Mutating a minibinder against endoribonuclease YbeY

The binder covers a largely helical surface of YbeY from Actinomycetota, where acidic side chains and histidines surround a few hydrophobic residues, with loops alongside.

Target sequence: MLVCIDNRSGEQLPEEELEELALFVLQDQDAPENLELSLSFVTADEIRQLNFDFRGKDAATDVLSFECDDLADAELNVLKPEVFLLGDIVIAPSIARQHALDFGSTLKQELFLIETHGILHLLGYDHLVDADAEAMEAQEDRLLAAWAQYLNKKADG

Starting binder: MSEEEVAEVLKFLRKEYPKFAKNNPELALGFAKYILDPNFPIELSYGWERILREIKKKVEEYMK

Structure prediction before any mutation:
């Protein structure tokens, strides 16, 4: 599995932890080992433009997901591709920071949440109806709790 | 939903989430309306969408 980070936000970010979280989520979800994921950090202006161009919404948001290869189609094929391109996750750290300040969390906590959300969305979860949203949120909460435990064990040594 | 119910939810939001309500007065009003009427249209970033669901549960407990 390969996670490619491109930080165009102009901000200092915990990129190693963000890459490790992506791998943690993908491994928990039994993602194929030939999977590649793009993780881009952008300005509020850039994500606003993307949201408008692809969703028709002229507003900044914290995370967008753009699917490339369909996992369901790959599973139906007798021969799997050499590289499976899951898709692109685009995150605006400035929007995540604003949310953290308003709610009393940290930037890191917000980034972990919206990155995990983006990955689950590319893996086929959705939140269009309340029942699906509740299931997706339960997976996010479980993953983030497991991630926090992993970080604590790593720090303890 | 009544204006009085909306005002009561807003008062709760200002007390329990003061930074959110101060910095986002129109969004806080939208939250209050949505909590009282789930058909009220609201468009959110994902972080705020998660927070709205948590806040809704707390408001429902408060309004019992």
């Amino acid at each position: 599995m390969l996670v490619c980070i491109d930080n165009r936000s102009g901000e200092q970010l915990p990129e190693e932890e963000l890459e490790e979280l992506a791998l943690f989520v993908l491994q928990d979800q039994d993602a194929p080992e030939n999977l590649e994921l793009s993780l881009s950090f952008v300005t509020a202006d850039e994500i606003r433009q993307l949201n408008f161009d692809f969703r028709g919404k002229d507003a900044a948001t914290d995370v967008l997901s753009f699917e490339c290869d369909d996992l369901a189609d790959a599973e139906l094929n007798v021969l799997k591709p050499e590289v499976f391109l899951l898709g692109d996750i685009v995150i605006a750290p400035s929007i995540a920071r604003q949310h953290a300040l308003d709610f009393g969390s940290t930037l890191k906590q917000e980034l972990f949440l919206i990155e995990t959300h983006g990955i689950l969305h590319l893996l086929g979860y959705d939140h269009l109806v309340d029942a699906d949203a509740e299931a997706m949120e339960a997976q996010e909460d479980r993953l983030l709790a497991a991630w926090a435990q992993y970080l604590n064990k790593k720090a303890d040594g | 939903m009544s204006e009085e119910e909306v005002a009561e939810v807003l008062k709760f939001l200002r007390k329990e989430y003061p930074k959110f309500a101060k910095n986002n007065p129109e969004l806080a009003l939208g939250f209050a309306k949505y909590i009282l009427d789930p058909n009220f249209p609201i468009e959110l970033s994902y972080g705020w969408e998660r927070i709205l669901r948590e806040i809704k549960k707390k408001v429902e407990e408060y309004m019992k």

All structures and binding effects here are computed estimates, and none has been tested experimentally. Each mutant is made from the running best and compared with it. Among the residues named, those numbered 57 or higher are the target's, and the rest are the binder's.

1. Would Ser45Thr + Gly47Leu be a gain or a loss for binding? Result: A predicted gain, and both mutations are carried forward. In helix 4, Leu47 keeps glycine's backbone hydrogen bond to target Asp62 and adds packing against Ala96, His99, Glu110, Leu113 and Ile114. Loop residue Thr45 touches Thr61 as well as Asp62. Filling a partly hydrophobic pocket plausibly helps, though neither mutation is tested alone.

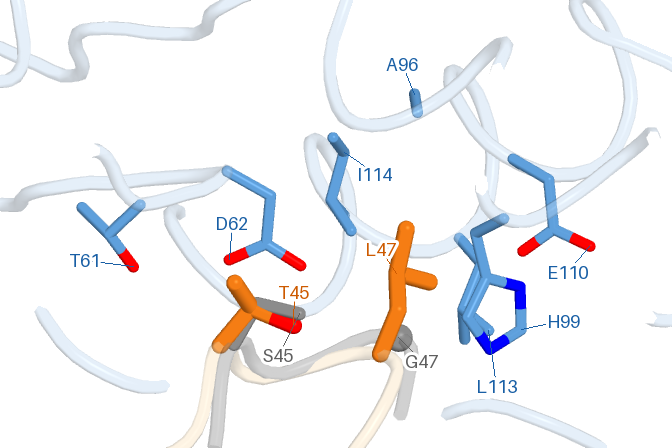
Ser45Thr + Gly47Leu near target Thr61, Asp62, His99 and Leu113, with old side chains gray, new ones orange and target residues blue. These views use one predicted model apiece and draw its polar contacts as dashes; the text counts only contacts that most of the models share.

2. Is Ile51Ala deleterious to binding? Result: No; it is predicted to be advantageous and joins the running best. Both side chains, in helix 4, rest against target Phe103. Alanine may relieve crowding, but the contacts do not clearly explain the gain.

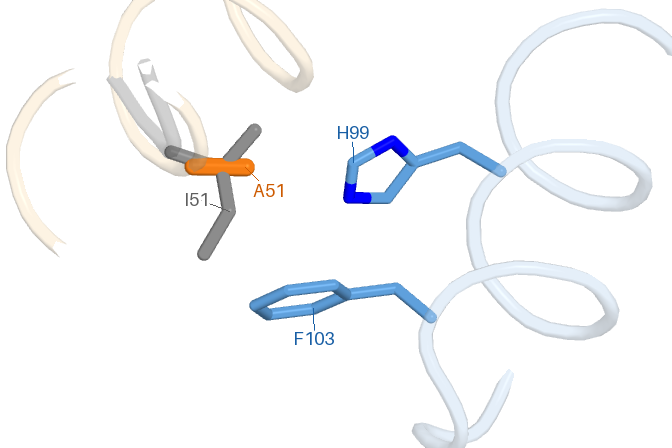
Ile51Ala beside target His99 and Phe103.

3. Would Arg50Lys + Ala51Arg compromise the binder's hold? Result: Yes, the hold is predicted to weaken. In helix 4, Lys50 forms salt bridges with target Glu137 and Asp141 but loses arginine's bridge to Glu140. Arg51 gains bonds to Glu110 and His99, while Glu49 loses its hydrogen bond to His127. New charge pairs need not add up to a better interface.

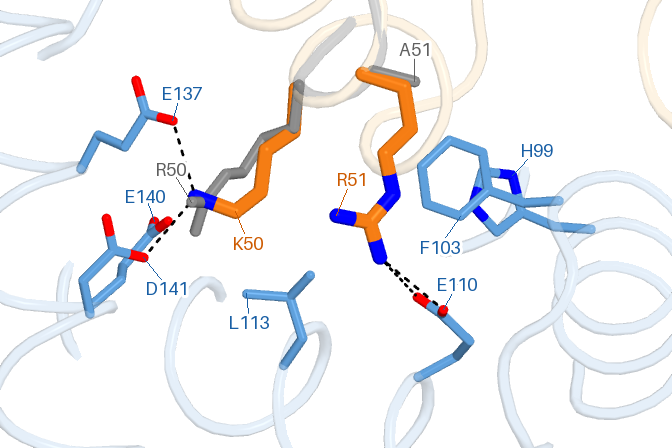
Arg50Lys + Ala51Arg with target His99, Glu110, Glu137, Glu140 and Asp141.

4. Would Glu43Gln + Arg53His help or hurt binding? Result: Neither, by prediction, so the running best stands. Loop position 43 only grazes target Lys57 either way. In helix 4, His53 replaces salt bridges to Asp130 and Glu137 with a hydrogen bond and packing at Glu137, suggesting that those bridges are replaceable.

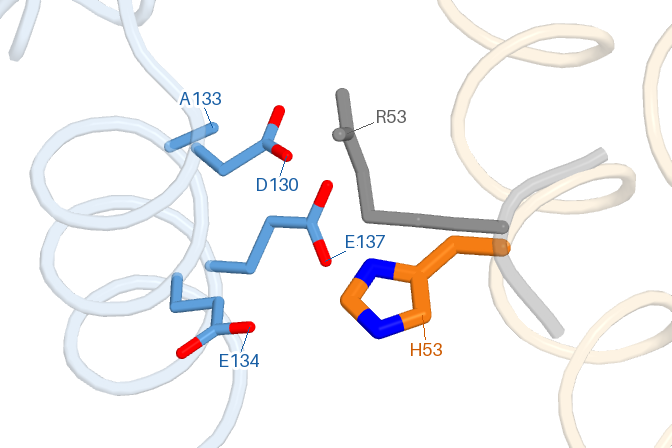
Arg53His near target Asp130 and Glu137.

5. Is Glu43Ser + Leu47Met detrimental to binding? Result: Yes, it is modeled as detrimental. Ser43 remains at the fringe. Met47 keeps target Leu113 and Ile114 and reaches Phe103, but gives up Ala96 and Glu110, while the binder's Phe20 loses its backbone hydrogen bond to Asp102. Unbranched methionine may fit the pocket less snugly.

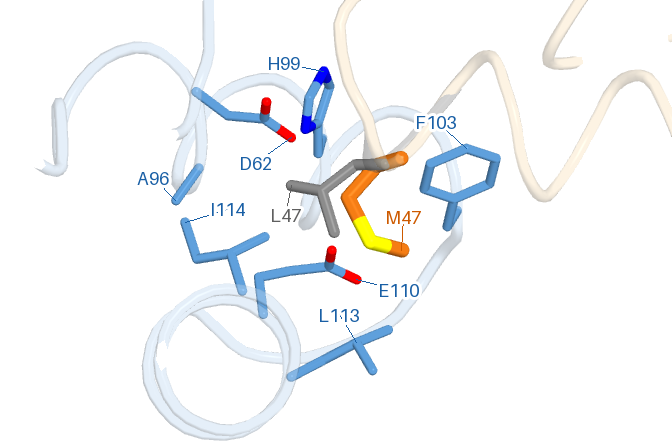
Leu47Met among target Ala96, Phe103, Leu113 and Ile114.

6. Would Thr45His + Leu47Lys loosen the binder's grip? Result: Yes, a large loss is predicted. The model cannot place this mutant reliably, so its contacts are unknown. Putting a charge where leucine meets target Leu113 and Ile114 could be costly, as could the larger ring beside Thr61 and Asp62.

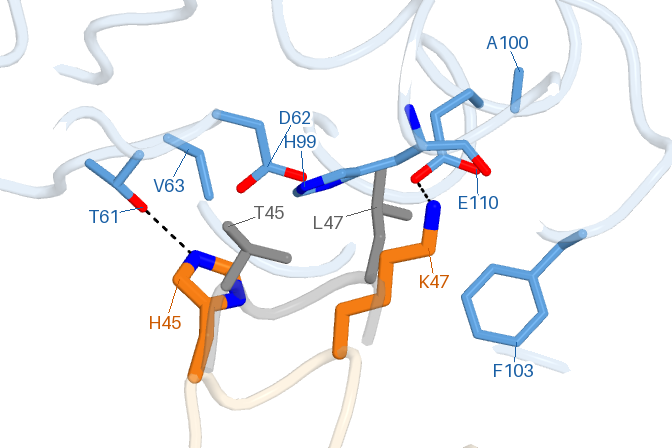
Thr45His + Leu47Lys near target Thr61, Asp62, His99 and Glu110.

7. Would Leu47His + Arg53Phe be a gain or a loss? Result: A large predicted loss. His47 hydrogen-bonds to target Glu110 but no longer reaches Ala96, Leu113 or Ile114. Phe53 lies against Asp130, Glu134 and Glu137 without arginine's salt bridges. Both the hydrophobic pocket and the acidic patch appear to get less suitable partners.

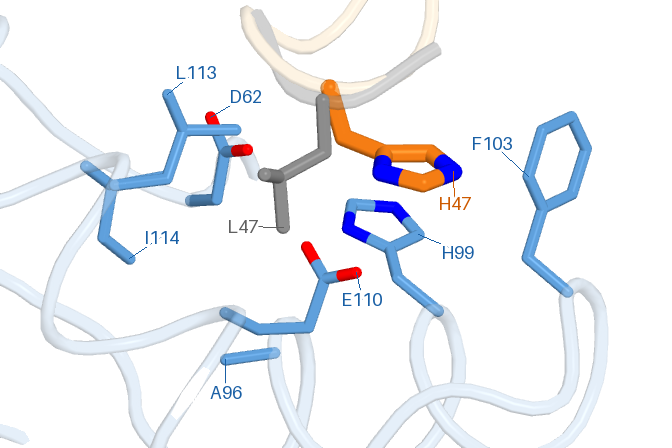
Leu47His with target His99, Glu110, Leu113 and Ile114.

8. Is Leu47Asn + Arg50Asp deleterious to binding? Result: Yes, severely so in the prediction. No dependable binding arrangement emerges. Asparagine puts a polar amide in place of leucine's hydrocarbon, and aspartate would probably repel target Glu140 and Asp141, which arginine attracts.

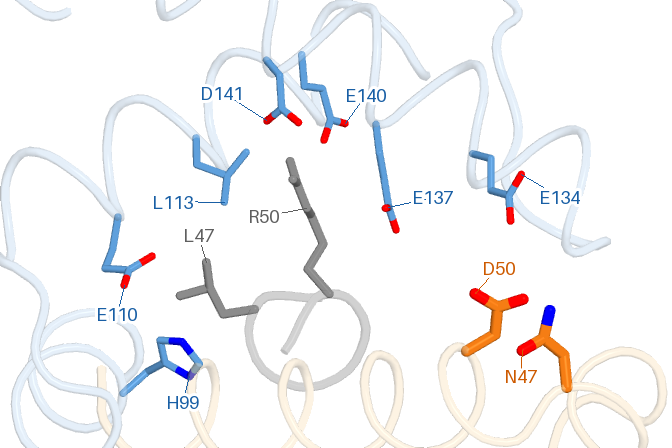
Leu47Asn + Arg50Asp laid onto the earlier design's pose, near target Leu113, Glu140 and Asp141.

9. Would Leu47Tyr + Glu54Asp compromise the hold? Result: Yes, it is expected to weaken greatly. Tyr47 touches target His99, Phe103 and Glu110 but misses Ala96, Leu113 and Ile114, perhaps because its ring cannot enter the pocket. In helix 4, Glu54 only brushes Phe103, whereas Asp54 sits near the like charge of Glu137.

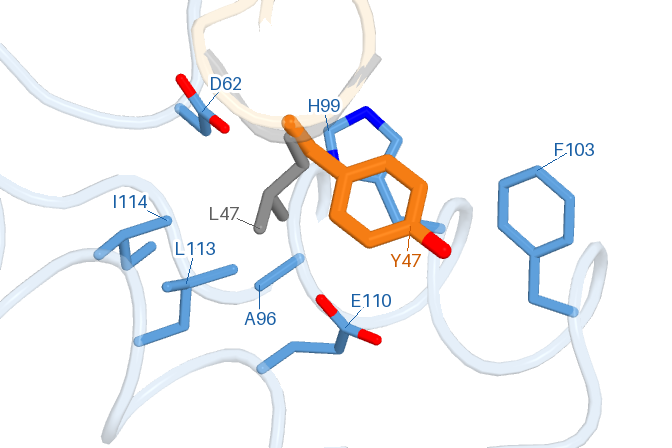
Leu47Tyr with target His99, Phe103, Glu110 and Leu113.

10. Would Trp48Asn + Arg50His be a gain or a loss? Result: A large predicted loss, with the binder's placement uncertain. The mutations remove a helix 4 tryptophan that lies against target His99, Asp102 and Phe103, and the arginine that pairs with Glu140 and Asp141. Histidine is shorter than arginine and mostly uncharged, but this mutant cannot show which change matters.

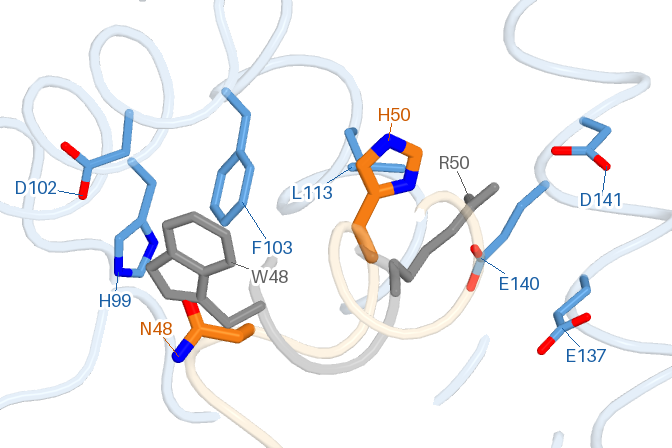
Trp48Asn + Arg50His near target His99, Phe103, Glu140 and Asp141.

11. Is Ala21Val harmful to binding? Result: No, it is predicted to be neutral and is not kept. Neither side chain at this helix 2 position makes lasting contact with the target, and small contact gains and losses elsewhere seem to cancel.

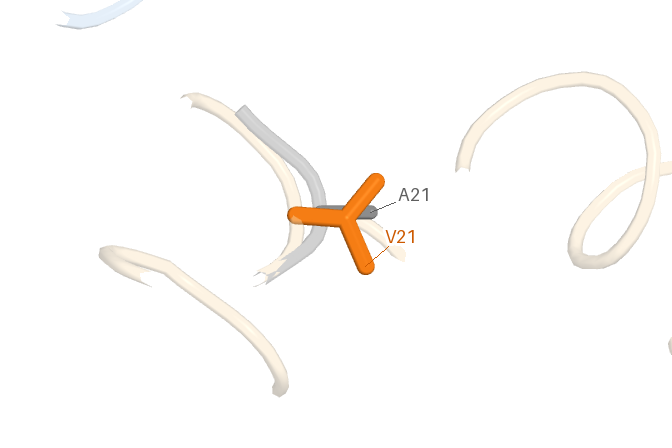
Ala21Val, with no target residue close enough to be drawn.

12. Would Phe20Gly + Ala51Asp weaken the binder's hold? Result: Yes, according to the model. Gly20 keeps the backbone hydrogen bond to target Asp102, though glycine may destabilize helix 2. Asp51 gains a hydrogen bond to His99 but sets a charge against the nonpolar ring of Phe103. Either could account for the loss.

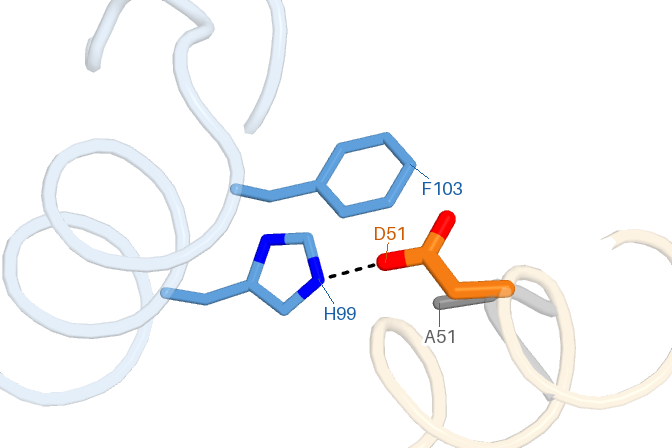
Ala51Asp beside target His99 and Phe103.

13. Would Leu47Val be a gain or a loss? Result: A predicted loss. Valine retains the backbone bond to target Asp62 and touches His99 and Phe103, but falls short of Ala96, Glu110, Leu113 and Ile114. This single mutation suggests that the pocket needs reach as well as hydrophobicity.

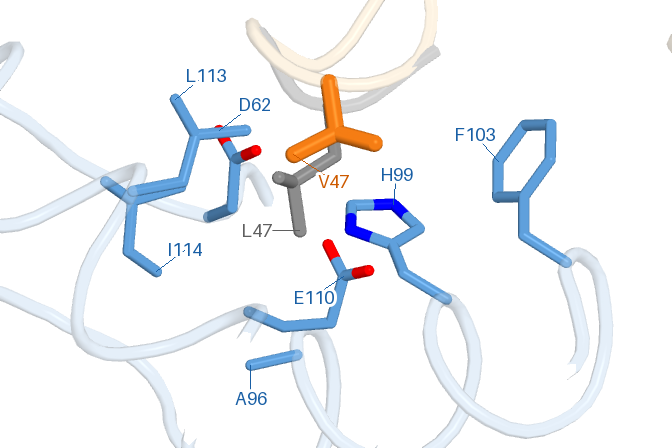
Leu47Val with target Ala96, His99, Leu113 and Ile114.

14. Is Glu49Trp deleterious to binding? Result: Yes, it is predicted to be. This helix 4 position trades its hydrogen bond to target His127 for packing against His127, Ala133 and Glu137, and the binder's Tyr46 loses touch with His127. A polar partner seems to serve this site better than a bulky ring.

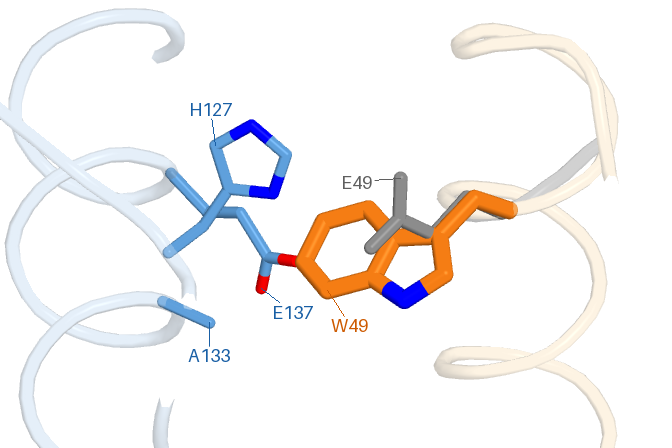
Glu49Trp beside target His127, Ala133 and Glu137.

15. Would Lys19Asn + Trp48Gln compromise the hold? Result: No; the hold is predicted to tighten, and both mutations are carried forward. In helix 2, Asn19 lies against target Asp102 as lysine does. Gln48 gives up tryptophan's packing and only grazes His99. Meanwhile, Phe20 settles against Phe103 and Thr45 hydrogen-bonds to Asp62. Removing bulk may let the binder seat better, but neither mutation can be credited alone.

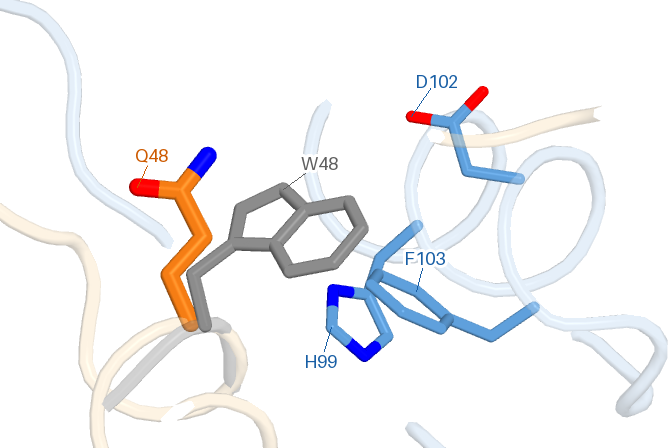
Trp48Gln near target His99, Asp102 and Phe103.

16. Would Arg50Gln + Arg53Lys be a gain or a loss? Result: A predicted loss. Neutral Gln50 forfeits the salt bridges to target Glu140 and Asp141 and only skims Leu113 and Glu137. Lys53 still pairs with Glu137 but not Asp130. Since mutant 4 tolerates losing Arg53, position 50 is the likelier cause.

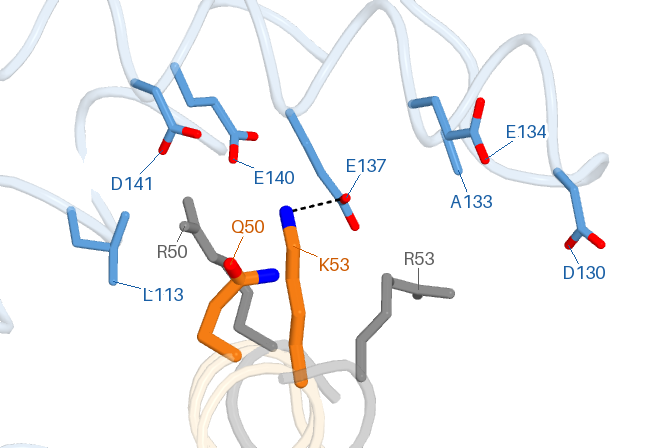
Arg50Gln + Arg53Lys facing target Asp130, Glu137, Glu140 and Asp141.

17. Is Asn23Thr + Leu47Thr deleterious to binding? Result: Yes, strongly so in the model. In helix 2, Thr23 loses asparagine's hydrogen bond to target Asp102, and the binder's Tyr17, Asn19 and Phe20 also lose contacts with Asp102 or Phe103. Thr47 hydrogen-bonds to Asp62 and Glu110 but leaves Ala96, Leu113 and Ile114 untouched. Polar bonds appear a poor substitute for that packing.

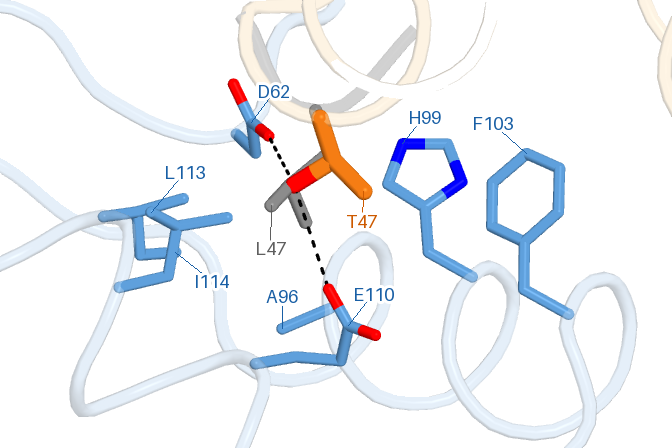
Leu47Thr with target Asp62, Glu110, Leu113 and Ile114.

The best design overall is mutant 15, which carries Lys19Asn + Ser45Thr + Gly47Leu + Trp48Gln + Ile51Ala. It is predicted to bind far better than the starting binder, with a confidently modeled interface.

Final binder: MSEEEVAEVLKFLRKEYPNFAKNNPELALGFAKYILDPNFPIELTYLQERALREIKKKVEEYMK

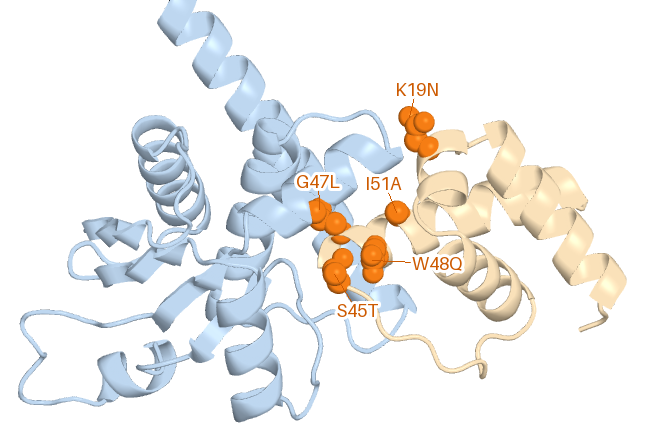
The final complex, with the target pale blue, the binder pale orange and side chains that differ from the start shown as orange spheres.

The predictions favor an interface built on binder helix 4. Position 47 prefers leucine, which reaches target Ala96, Leu113 and Ile114, while the backbone at 46 and 47 bonds to Asp62, with Thr45 alongside. Position 50 does best as arginine facing Glu140 and Asp141, although every replacement comes with a second mutation. Tyr46 packs against His117 and hydrogen-bonds to Glu140, but is never varied. Position 49 favors glutamate over tryptophan beside His127, and position 51 favors a small nonpolar residue against Phe103. At the other edge, Tyr17, Asn19, Phe20, Asn23 and Asn24 hold Asp102 and Phe103 through packing and hydrogen bonds.

Position 48 needs no large aromatic ring, and positions 21, 43 and 53 allow some latitude. The predictions argue against shorter, polar, charged or aromatic replacements for Leu47, against giving up Arg50, and against charge or bulk at position 51.